The site on this TOBE domain-containing protein from Halobacteria asks a binder to satisfy several kinds of chemistry at once. An N-terminal strand offers backbone groups that need hydrogen-bond partners, the helical surface beside it exposes leucine and phenylalanine, and acidic and basic side chains lie on the flanks. A binder must cover the nonpolar surface while compensating any polar group that it takes out of water.

Target sequence: MDAGFEAHLRVGEEAFDERDAALLRAVAAEGSLNAAATALGRSYSRAHARIGDLEDAAGPLVERRRGGTEGGGSRLTDEGRELLAEFDRLRAALSGTAATERLVLDGRVTGRDGDLATVETDAGTVRALALTDVDDVRVAFRSDAVTLHDPDSAPEGGETSARNRFRGAVVDVDRGDGTALVRIDVGASDPLAVRITETSLDALGLEPGAEVVASFKATATRATAAPGSAEPEG

Starting design, an 82-residue minibinder: SISEEVEVKEDVSDVYDIALEMIEDMKEIKRPVRLSFWKDDKKVEMELPDENTILIIAGGKTVEVNSKDYEEILKIIEEYFN

In silico complex, binder last:
Amino acid sequence: MDAGFEAHLRVGEEAFDERDAALLRAVAAEGSLNAAATALGRSYSRAHARIGDLEDAAGPLVERRRGGTEGGGSRLTDEGRELLAEFDRLRAALSGTAATERLVLDGRVTGRDGDLATVETDAGTVRALALTDVDDVRVAFRSDAVTLHDPDSAPEGGETSARNRFRGAVVDVDRGDGTALVRIDVGASDPLAVRITETSLDALGLEPGAEVVASFKATATRATAAPGSAEPEG
Amino acid sequence: SISEEVEVKEDVSDVYDIALEMIEDMKEIKRPVRLSFWKDDKKVEMELPDENTILIIAGGKTVEVNSKDYEEILKIIEEYFN
Repeated sequence: MDAGFEAHLRVGEEAFDERDAALLRAVAAEGSLNAAATALGRSYSRAHARIGDLEDAAGPLVERRRGGTEGGGSRLTDEGRELLAEFDRLRAALSGTAATERLVLDGRVTGRDGDLATVETDAGTVRALALTDVDDVRVAFRSDAVTLHDPDSAPEGGETSARNRFRGAVVDVDRGDGTALVRIDVGASDPLAVRITETSLDALGLEPGAEVVASFKATATRATAAPGSAEPEG
Repeated sequence: SISEEVEVKEDVSDVYDIALEMIEDMKEIKRPVRLSFWKDDKKVEMELPDENTILIIAGGKTVEVNSKDYEEILKIIEEYFN
């Protein structure tokens, strides 16, 4: 496993990263750059230089607070606060995506209707947005796009025909801070990993061995060409 | 930067699915974002200069692709990694 990804928020020609965000947050929390650097276990001179580089690109990010008679401190400018907010938005997007809590199923397209394809997989039939004309595909969807239901629950609303449904059994439940990751055996080679709130987990009474139905929209499911299926010859 | 490692069960296609979802999420980010994807010693970078365009930077070459042409995006990246 030697694969990964990285994102940079651009500030002029500079890449703004997690260390930069941590530094600005620490300035806001501690009230000075020196205290911020100390709190992060970082060199003051390097922290000062880095802020300078960012400010050369973005304008003032840190400004001096009124110091009164005994000196002053520092606080973020409006631009500094806005930069952190944008970075937080990027981080939230990446963290949700990078959870790698998704199911990827190999399949074959057996029908197409507009942008949607019907794909046969080992876990059953899946409807997905077709991002390729090739019939050998992989279908993918995120764990947070899946809704779990009691197997005996009646459908509500009028859009169930646009949903994929897998019946399965809970294999494992891993609780976190307000959410839980539920792994469900649906007949595929790997369990379906579904993230739900702890409230939903408790309401459904999920524990290993429990039977559930997993539902997710066709439009939250993407079918792309299977690896190597379109390998060209020179 | 925000750096995440991805466990690749098969080939680099799993990384691509994550990348496509990030491209959609990046539409909510006001400032320019550069995405970097690597496998072993090779790296592909992507930038979104506007919501309809992706610049893919691989092997010293830059290719401009429509941001909704997912098949072409994956083809370019797969050819470089393989």

All structures and effects on binding described here are computed, not measured. Each step makes one or two substitutions in the incumbent, the best design so far. Residues belong to the binder unless identified as the target's.

## Step 1: I18D and P32Y

I18, in the first helix, rests against target F5 and T97, while the loop residue P32 touches target R10 and pairs with its backbone. Put simply, I18D and P32Y are predicted to make the binder hold less tightly, so the starting design stays. No reliable pose emerges from which to read new contacts. Burying a charge beside a phenylalanine is plausibly costly, but the two effects cannot be separated.

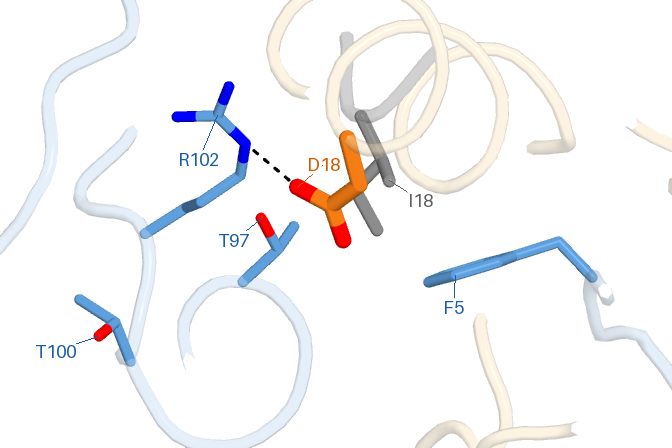
I18D near target F5, T97 and R102, with the old side chain in gray, the new one in orange and target residues in blue. Dashes in these pictures mark polar contacts in a single prediction; a bond that most other predictions lack is treated as absent in the text.

## Step 2: I2F and E21Y

I2, in the first strand, pairs with the backbone of target A7 and lies against target F87, L90, R91 and L94. E21, in the first helix, forms salt bridges with target R102 and R142. With I2F and E21Y in place, the binder far outperforms the incumbent in the prediction and replaces it. F2 keeps the isoleucine's contacts and adds packing against target F5 and A7, suggesting that the ring fills this hydrophobic patch more completely. Y21 lies along target R102, R142 and R222 and hydrogen-bonds to the backbone of target A140, so either substitution could contribute.

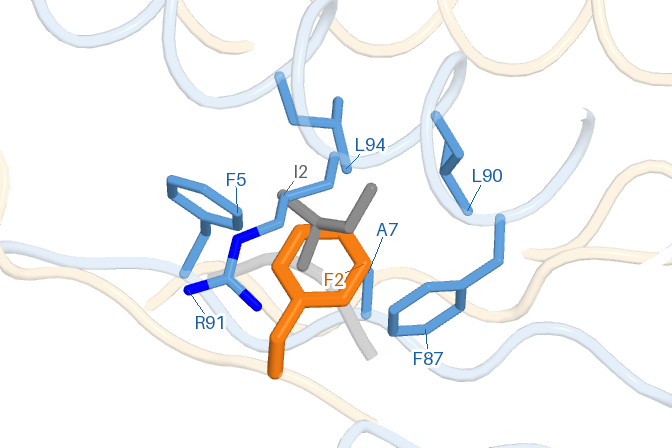
I2F among target F5, A7, F87, L90, R91 and L94.

## Step 3: F37L and D40G

F37, in the second strand, touches target G4, and D40, in the following loop, bonds to the backbone of target D2. Carrying F37L and D40G, the design is expected to bind much like the incumbent, which is retained. L37 only grazes the target, while G40 preserves the main-chain hydrogen bond. Neither original side chain appears essential.

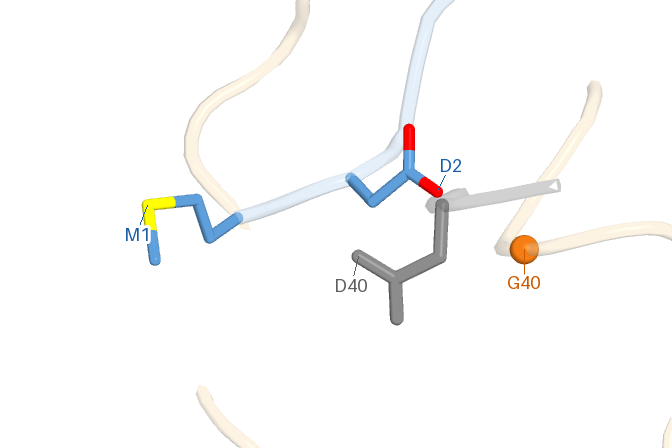
D40G beside target M1 and D2.

## Step 4: V6S and F37M

The loop residue V6 pairs with the backbone of target A3 and contacts target G4, F5 and A98; F37 also meets that glycine. Swapped into the incumbent, V6S and F37M impair predicted binding and are discarded. M37 reaches target F5, but S6 makes no lasting contact. Losing the valine's packing and backbone bond is a likely cause, although it is not tested alone.

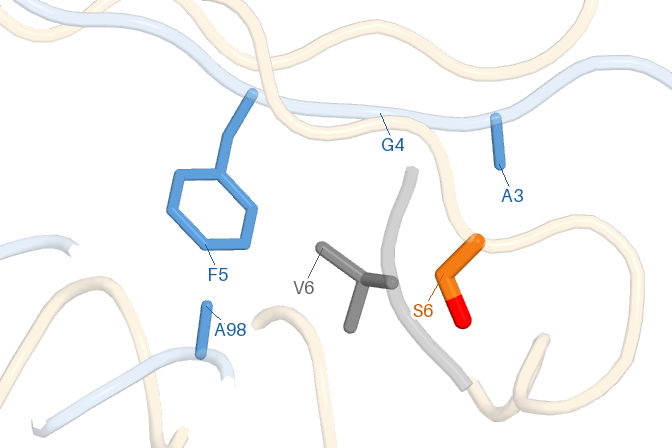
V6S with target A3, G4, F5 and A98.

## Step 5: Y21E

Y21E restores the original glutamate, removing the ring that lies along three target arginines. The modelled interface is about as good as that of the incumbent, which keeps Y21. E21 forms salt bridges with target R102, R142 and R222, so charge pairing seems to compensate for lost packing. Because this variant differs from the start only by I2F, the large gain in step 2 can be traced chiefly to the phenylalanine.

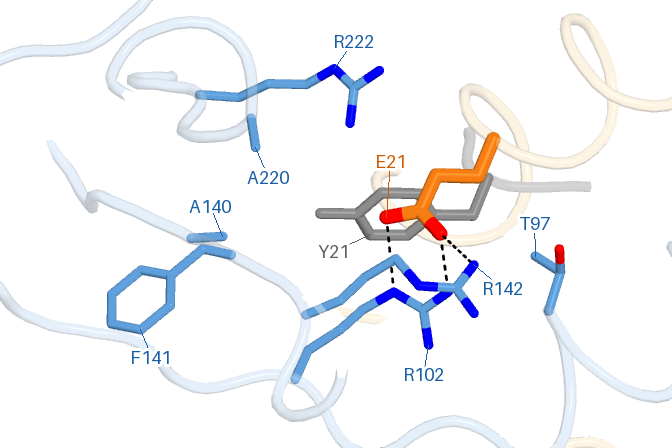
Y21E amid target R102, A140, R142 and R222.

## Step 6: K39R and D40E

K39 ends the second strand against target M1, and D40 holds the backbone of target D2. In short, K39R and D40E loosen the computed association, and neither is kept. R39 merely brushes the target's first three residues, while E40 retains the main-chain pairing and bonds to the backbone of target M1. Poorer packing at position 39 or the longer side chain at 40 could be responsible.

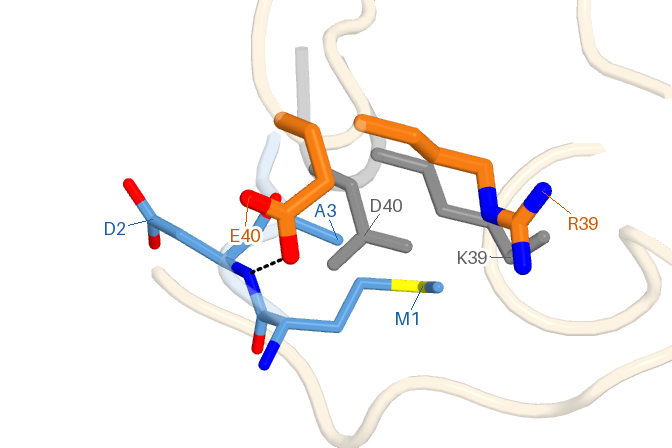
K39R and D40E alongside target M1, D2 and A3.

## Step 7: K39E

K39E reverses the charge of the side chain resting on target M1. With it in place, the binder is predicted to fall far short of the incumbent, and lysine stays. E39 still touches the methionine, so its own packing does not explain the loss. One possibility is repulsion, since the new carboxylate sits near both target D2 and the binder's D40.

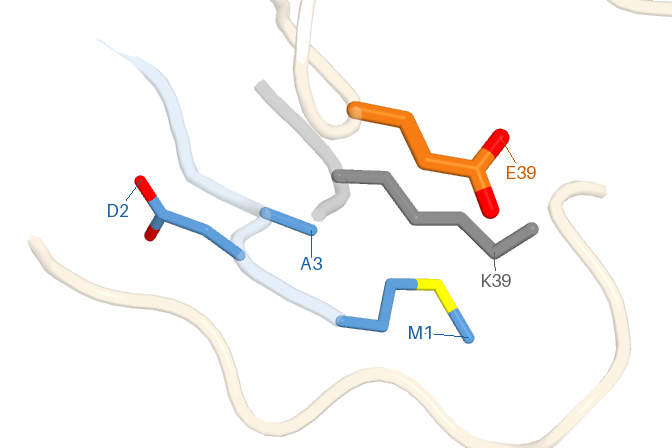
K39E next to target M1, D2 and A3.

## Step 8: V15A

V15 lies in the first helix and has no persistent contact with the target. Carrying V15A, the design is probably no different in computed binding, and the incumbent stands. A15 likewise stays clear of the target, which presumably explains why the smaller side chain is tolerated.

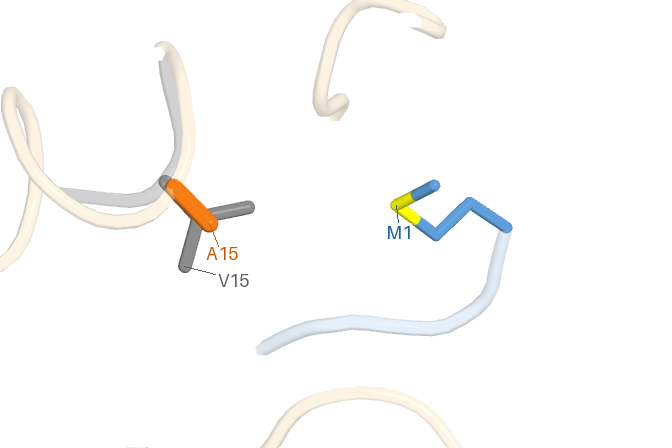
V15A shown with target M1.

## Step 9: F37L and D40Q

F37 contacts target G4, and D40 bonds to the main chain of target D2. Introduced together, F37L and D40Q weaken predicted binding and are dropped. L37 again only skims the target, and Q40 keeps the backbone pairing. Since F37L is tolerated alongside glycine in step 3, the comparison implicates glutamine, although its own contacts do not show why.

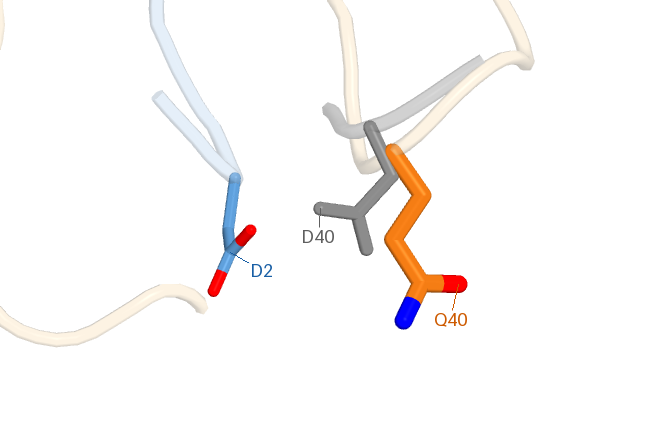
D40Q near target D2, with the old binder superimposed on the new pose.

## Step 10: Y21R and L74V

Y21 lies against target R102, R142 and R222, whereas L74, in the second helix, scarcely reaches target T224. The interface predicted for Y21R with L74V is far worse, leaving the incumbent unchanged. R21 touches only target R142, V74 loses contact, and F2 separates from target A7 and F87. An arginine probably meets repulsion in a basic cluster that accepts tyrosine or glutamate, though L74V may share the blame.

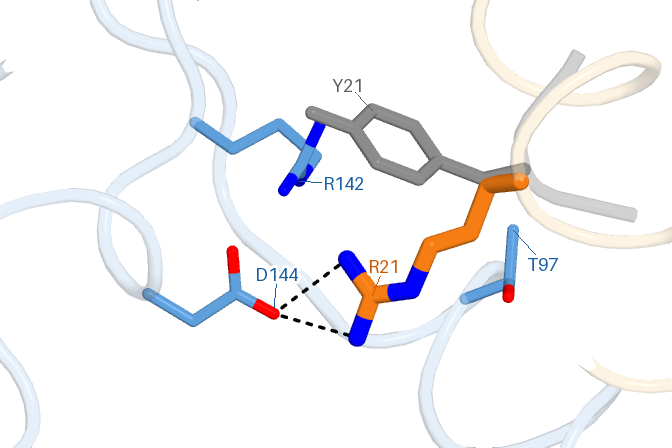
Y21R with target T97, R142 and D144, the old binder overlaid on the new pose.

## Step 11: E5M and D25T

E5, in the first strand, sits near the like charge of target D2. D25, in the first helix, touches target A93 and L94 and hydrogen-bonds to target T97. Put simply, E5M and D25T are expected to make the binder adhere far less tightly, and both are rejected. M5 finds no stable partner, T25 retains only target A93, and F2 again loses some packing. The missing hydrogen bond may matter, but neither substitution is isolated.

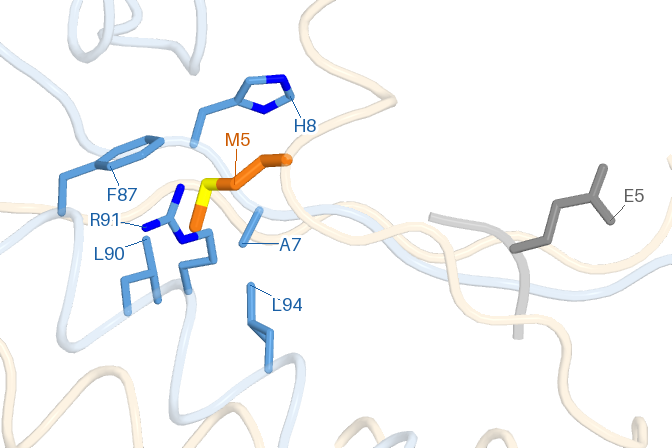
E5M with target A7, H8, F87, L90, R91 and L94, the old binder aligned to the new pose.

## Step 12: E71R

E71, in the second helix, touches and hydrogen-bonds to target T132; in the starting design it also lies near the acidic target D133. With E71R in place, the modelled binder outperforms the incumbent and succeeds it. R71 lies against target L131 and T132 and forms a salt bridge with target D133. Complementing that charge apparently outweighs the proximity of target R112.

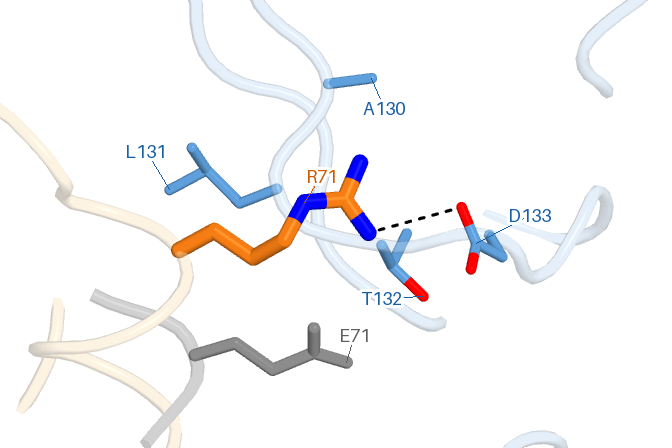
E71R beside target A130, L131, T132 and D133.

## Step 13: F2I and R31L

F2 occupies the hydrophobic patch around target F87. The loop residue R31 contacts target L9 and L83 and forms salt bridges with target E79 and E86. Carrying F2I and R31L, the design is predicted to be a far weaker binder and is set aside. I2 lacks the ring's packing on target F5, A7, E18 and L94, while L31 keeps only target L9. Both losses plausibly contribute, in unknown proportions.

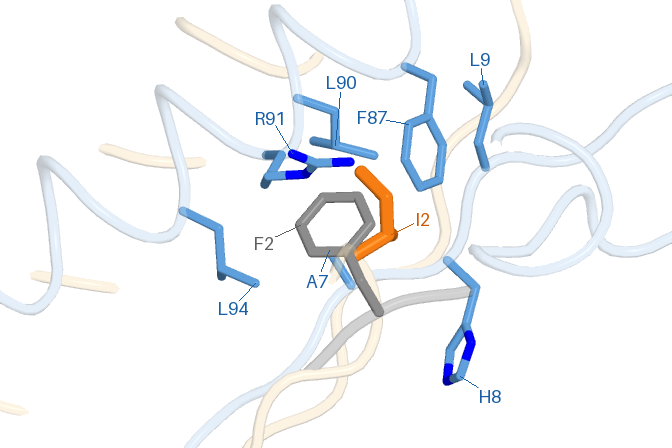
F2I among target A7, H8, F87, L90, R91 and L94.

## Step 14: Y21E

Y21E recurs in an incumbent that now carries R71, where the tyrosine contacts target T97, R102, R142 and R222. The computed interface is again roughly equal to the incumbent's, and Y21 remains. E21 pairs with target R102 and R142, supporting the inference that an acid and an aromatic ring serve comparably here.

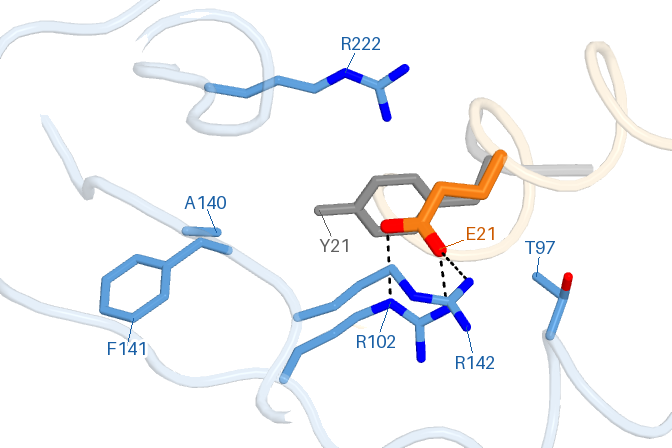
Y21E facing target T97, R102, R142 and R222.

## Step 15: L20F and R71Y

L20, in the first helix, makes marginal contact with target L131 and R222, while R71 engages target L131, T132 and D133. In plain terms, L20F and R71Y loosen the predicted grip and are not adopted. F20 packs more fully on the same two neighbours, but Y71 touches only target T132. Losing the salt bridge may cost more than the added packing repays, although the phenylalanine could itself be unfavorable.

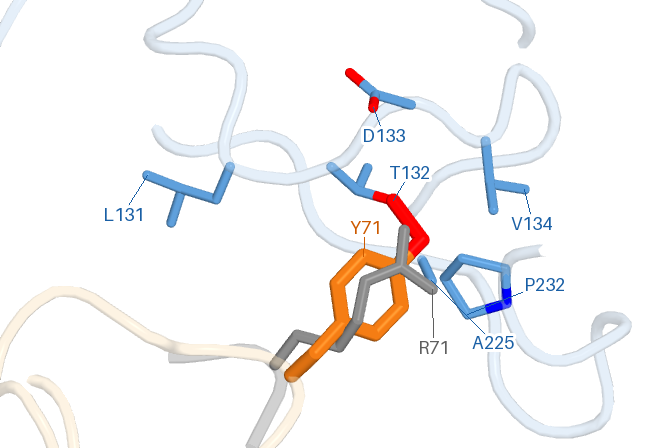
R71Y near target L131, T132 and D133, with the old binder placed over the new pose.

## Step 16: E5S

E5 now makes only glancing contact with target A3 and G4. With E5S in place, the binder is predicted to underperform the incumbent, so glutamate stays. S5 touches the same residues just as lightly, leaving the result without a local explanation. Nearby, S1 loses a backbone bond to target F16 and F2 parts from target E18, which may indicate a shift of the first strand.

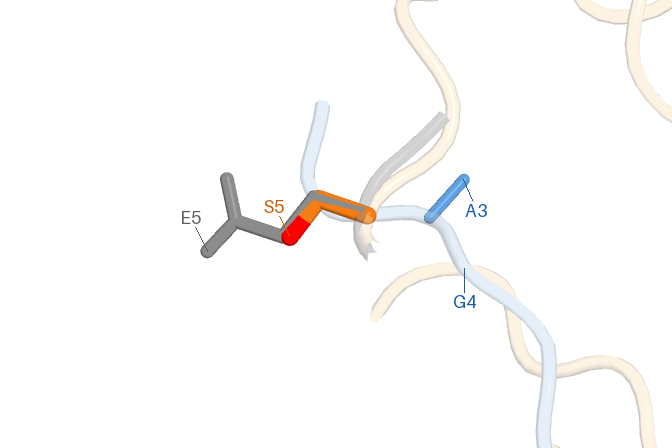
E5S beside target A3 and G4.

## Step 17: D17A

D17, in the first helix, rests on target R102 and forms a salt bridge with target R138. Carrying D17A, the design is expected to bind more weakly than the incumbent, which is kept. A17 maintains neither contact. Although D11 takes up a salt bridge with target R138, it seems not to make up the loss.

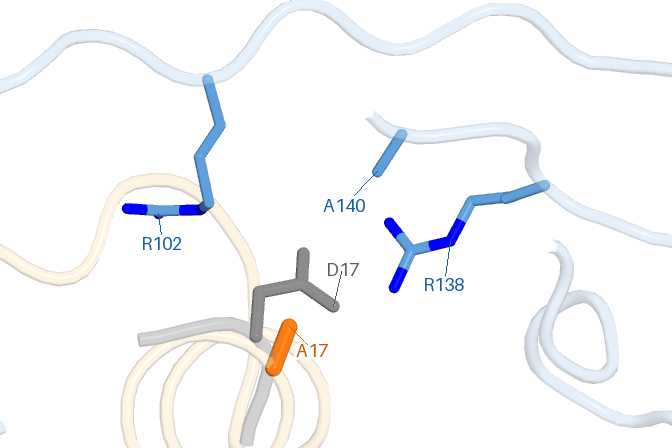
D17A with target R102, R138 and A140.

## Step 18: P32I and K39L

P32 touches target R10 and pairs with its backbone, while K39 now only grazes target D2 and A3. Swapped into the incumbent, P32I and K39L boost predicted binding, and both are carried forward. I32 preserves the proline's contacts, L39 settles against target M1, and R34 gains packing on target H8. Leucine may suit the nonpolar methionine, and isoleucine may favor an extended backbone, but the credit belongs to the pair.

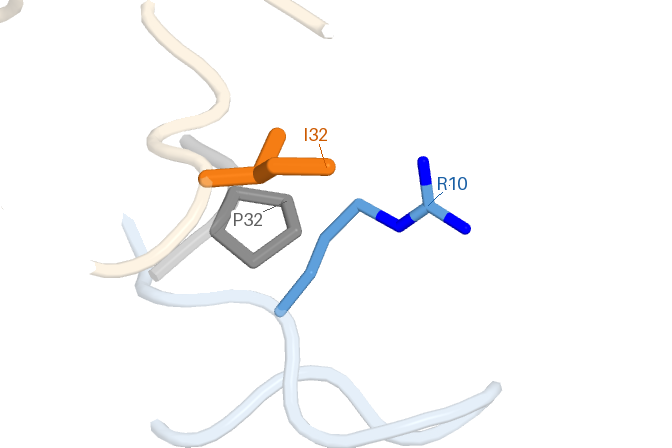
P32I against target R10.

## What the target asks of a binder

The best design overall carries I2F, E21Y, P32I, K39L and E71R. Its interface is confidently modelled, and it is predicted to bind far better than the start.

Final sequence: SFSEEVEVKEDVSDVYDIALYMIEDMKEIKRIVRLSFWLDDKKVEMELPDENTILIIAGGKTVEVNSKDYREILKIIEEYFN

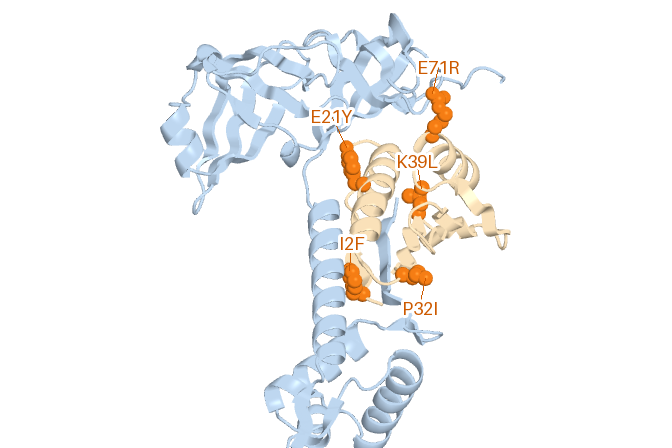
The final complex, with the target in pale blue, the binder in pale orange and side chains that differ from the start as orange spheres.

The predictions favor a binder that pairs with the target's N-terminal strand along both edges, through the backbone of positions 2, 4 and 6 and the even positions from 32 to 40. Nonpolar side chains reinforce this arrangement. The clearest preference is for phenylalanine at position 2, against target F5, F87, L90 and L94, with M22 packing nearby. Valine at 6, isoleucine at 32 and leucine at 39 are also favored, though only on the evidence of paired substitutions.

Around this core, the predictions favor complementary charge: aspartate at 17 for target R138, arginine at 71 for target D133, and either glutamate or tyrosine at 21 for the target's arginine cluster. D25 and R31 seem worth retaining for their polar contacts, as does E5 despite its sparse ones. The models argue against glutamate at 39 and, less directly, against arginine at 21, aspartate at 18, serine at 6, and glutamine or glutamate at 40.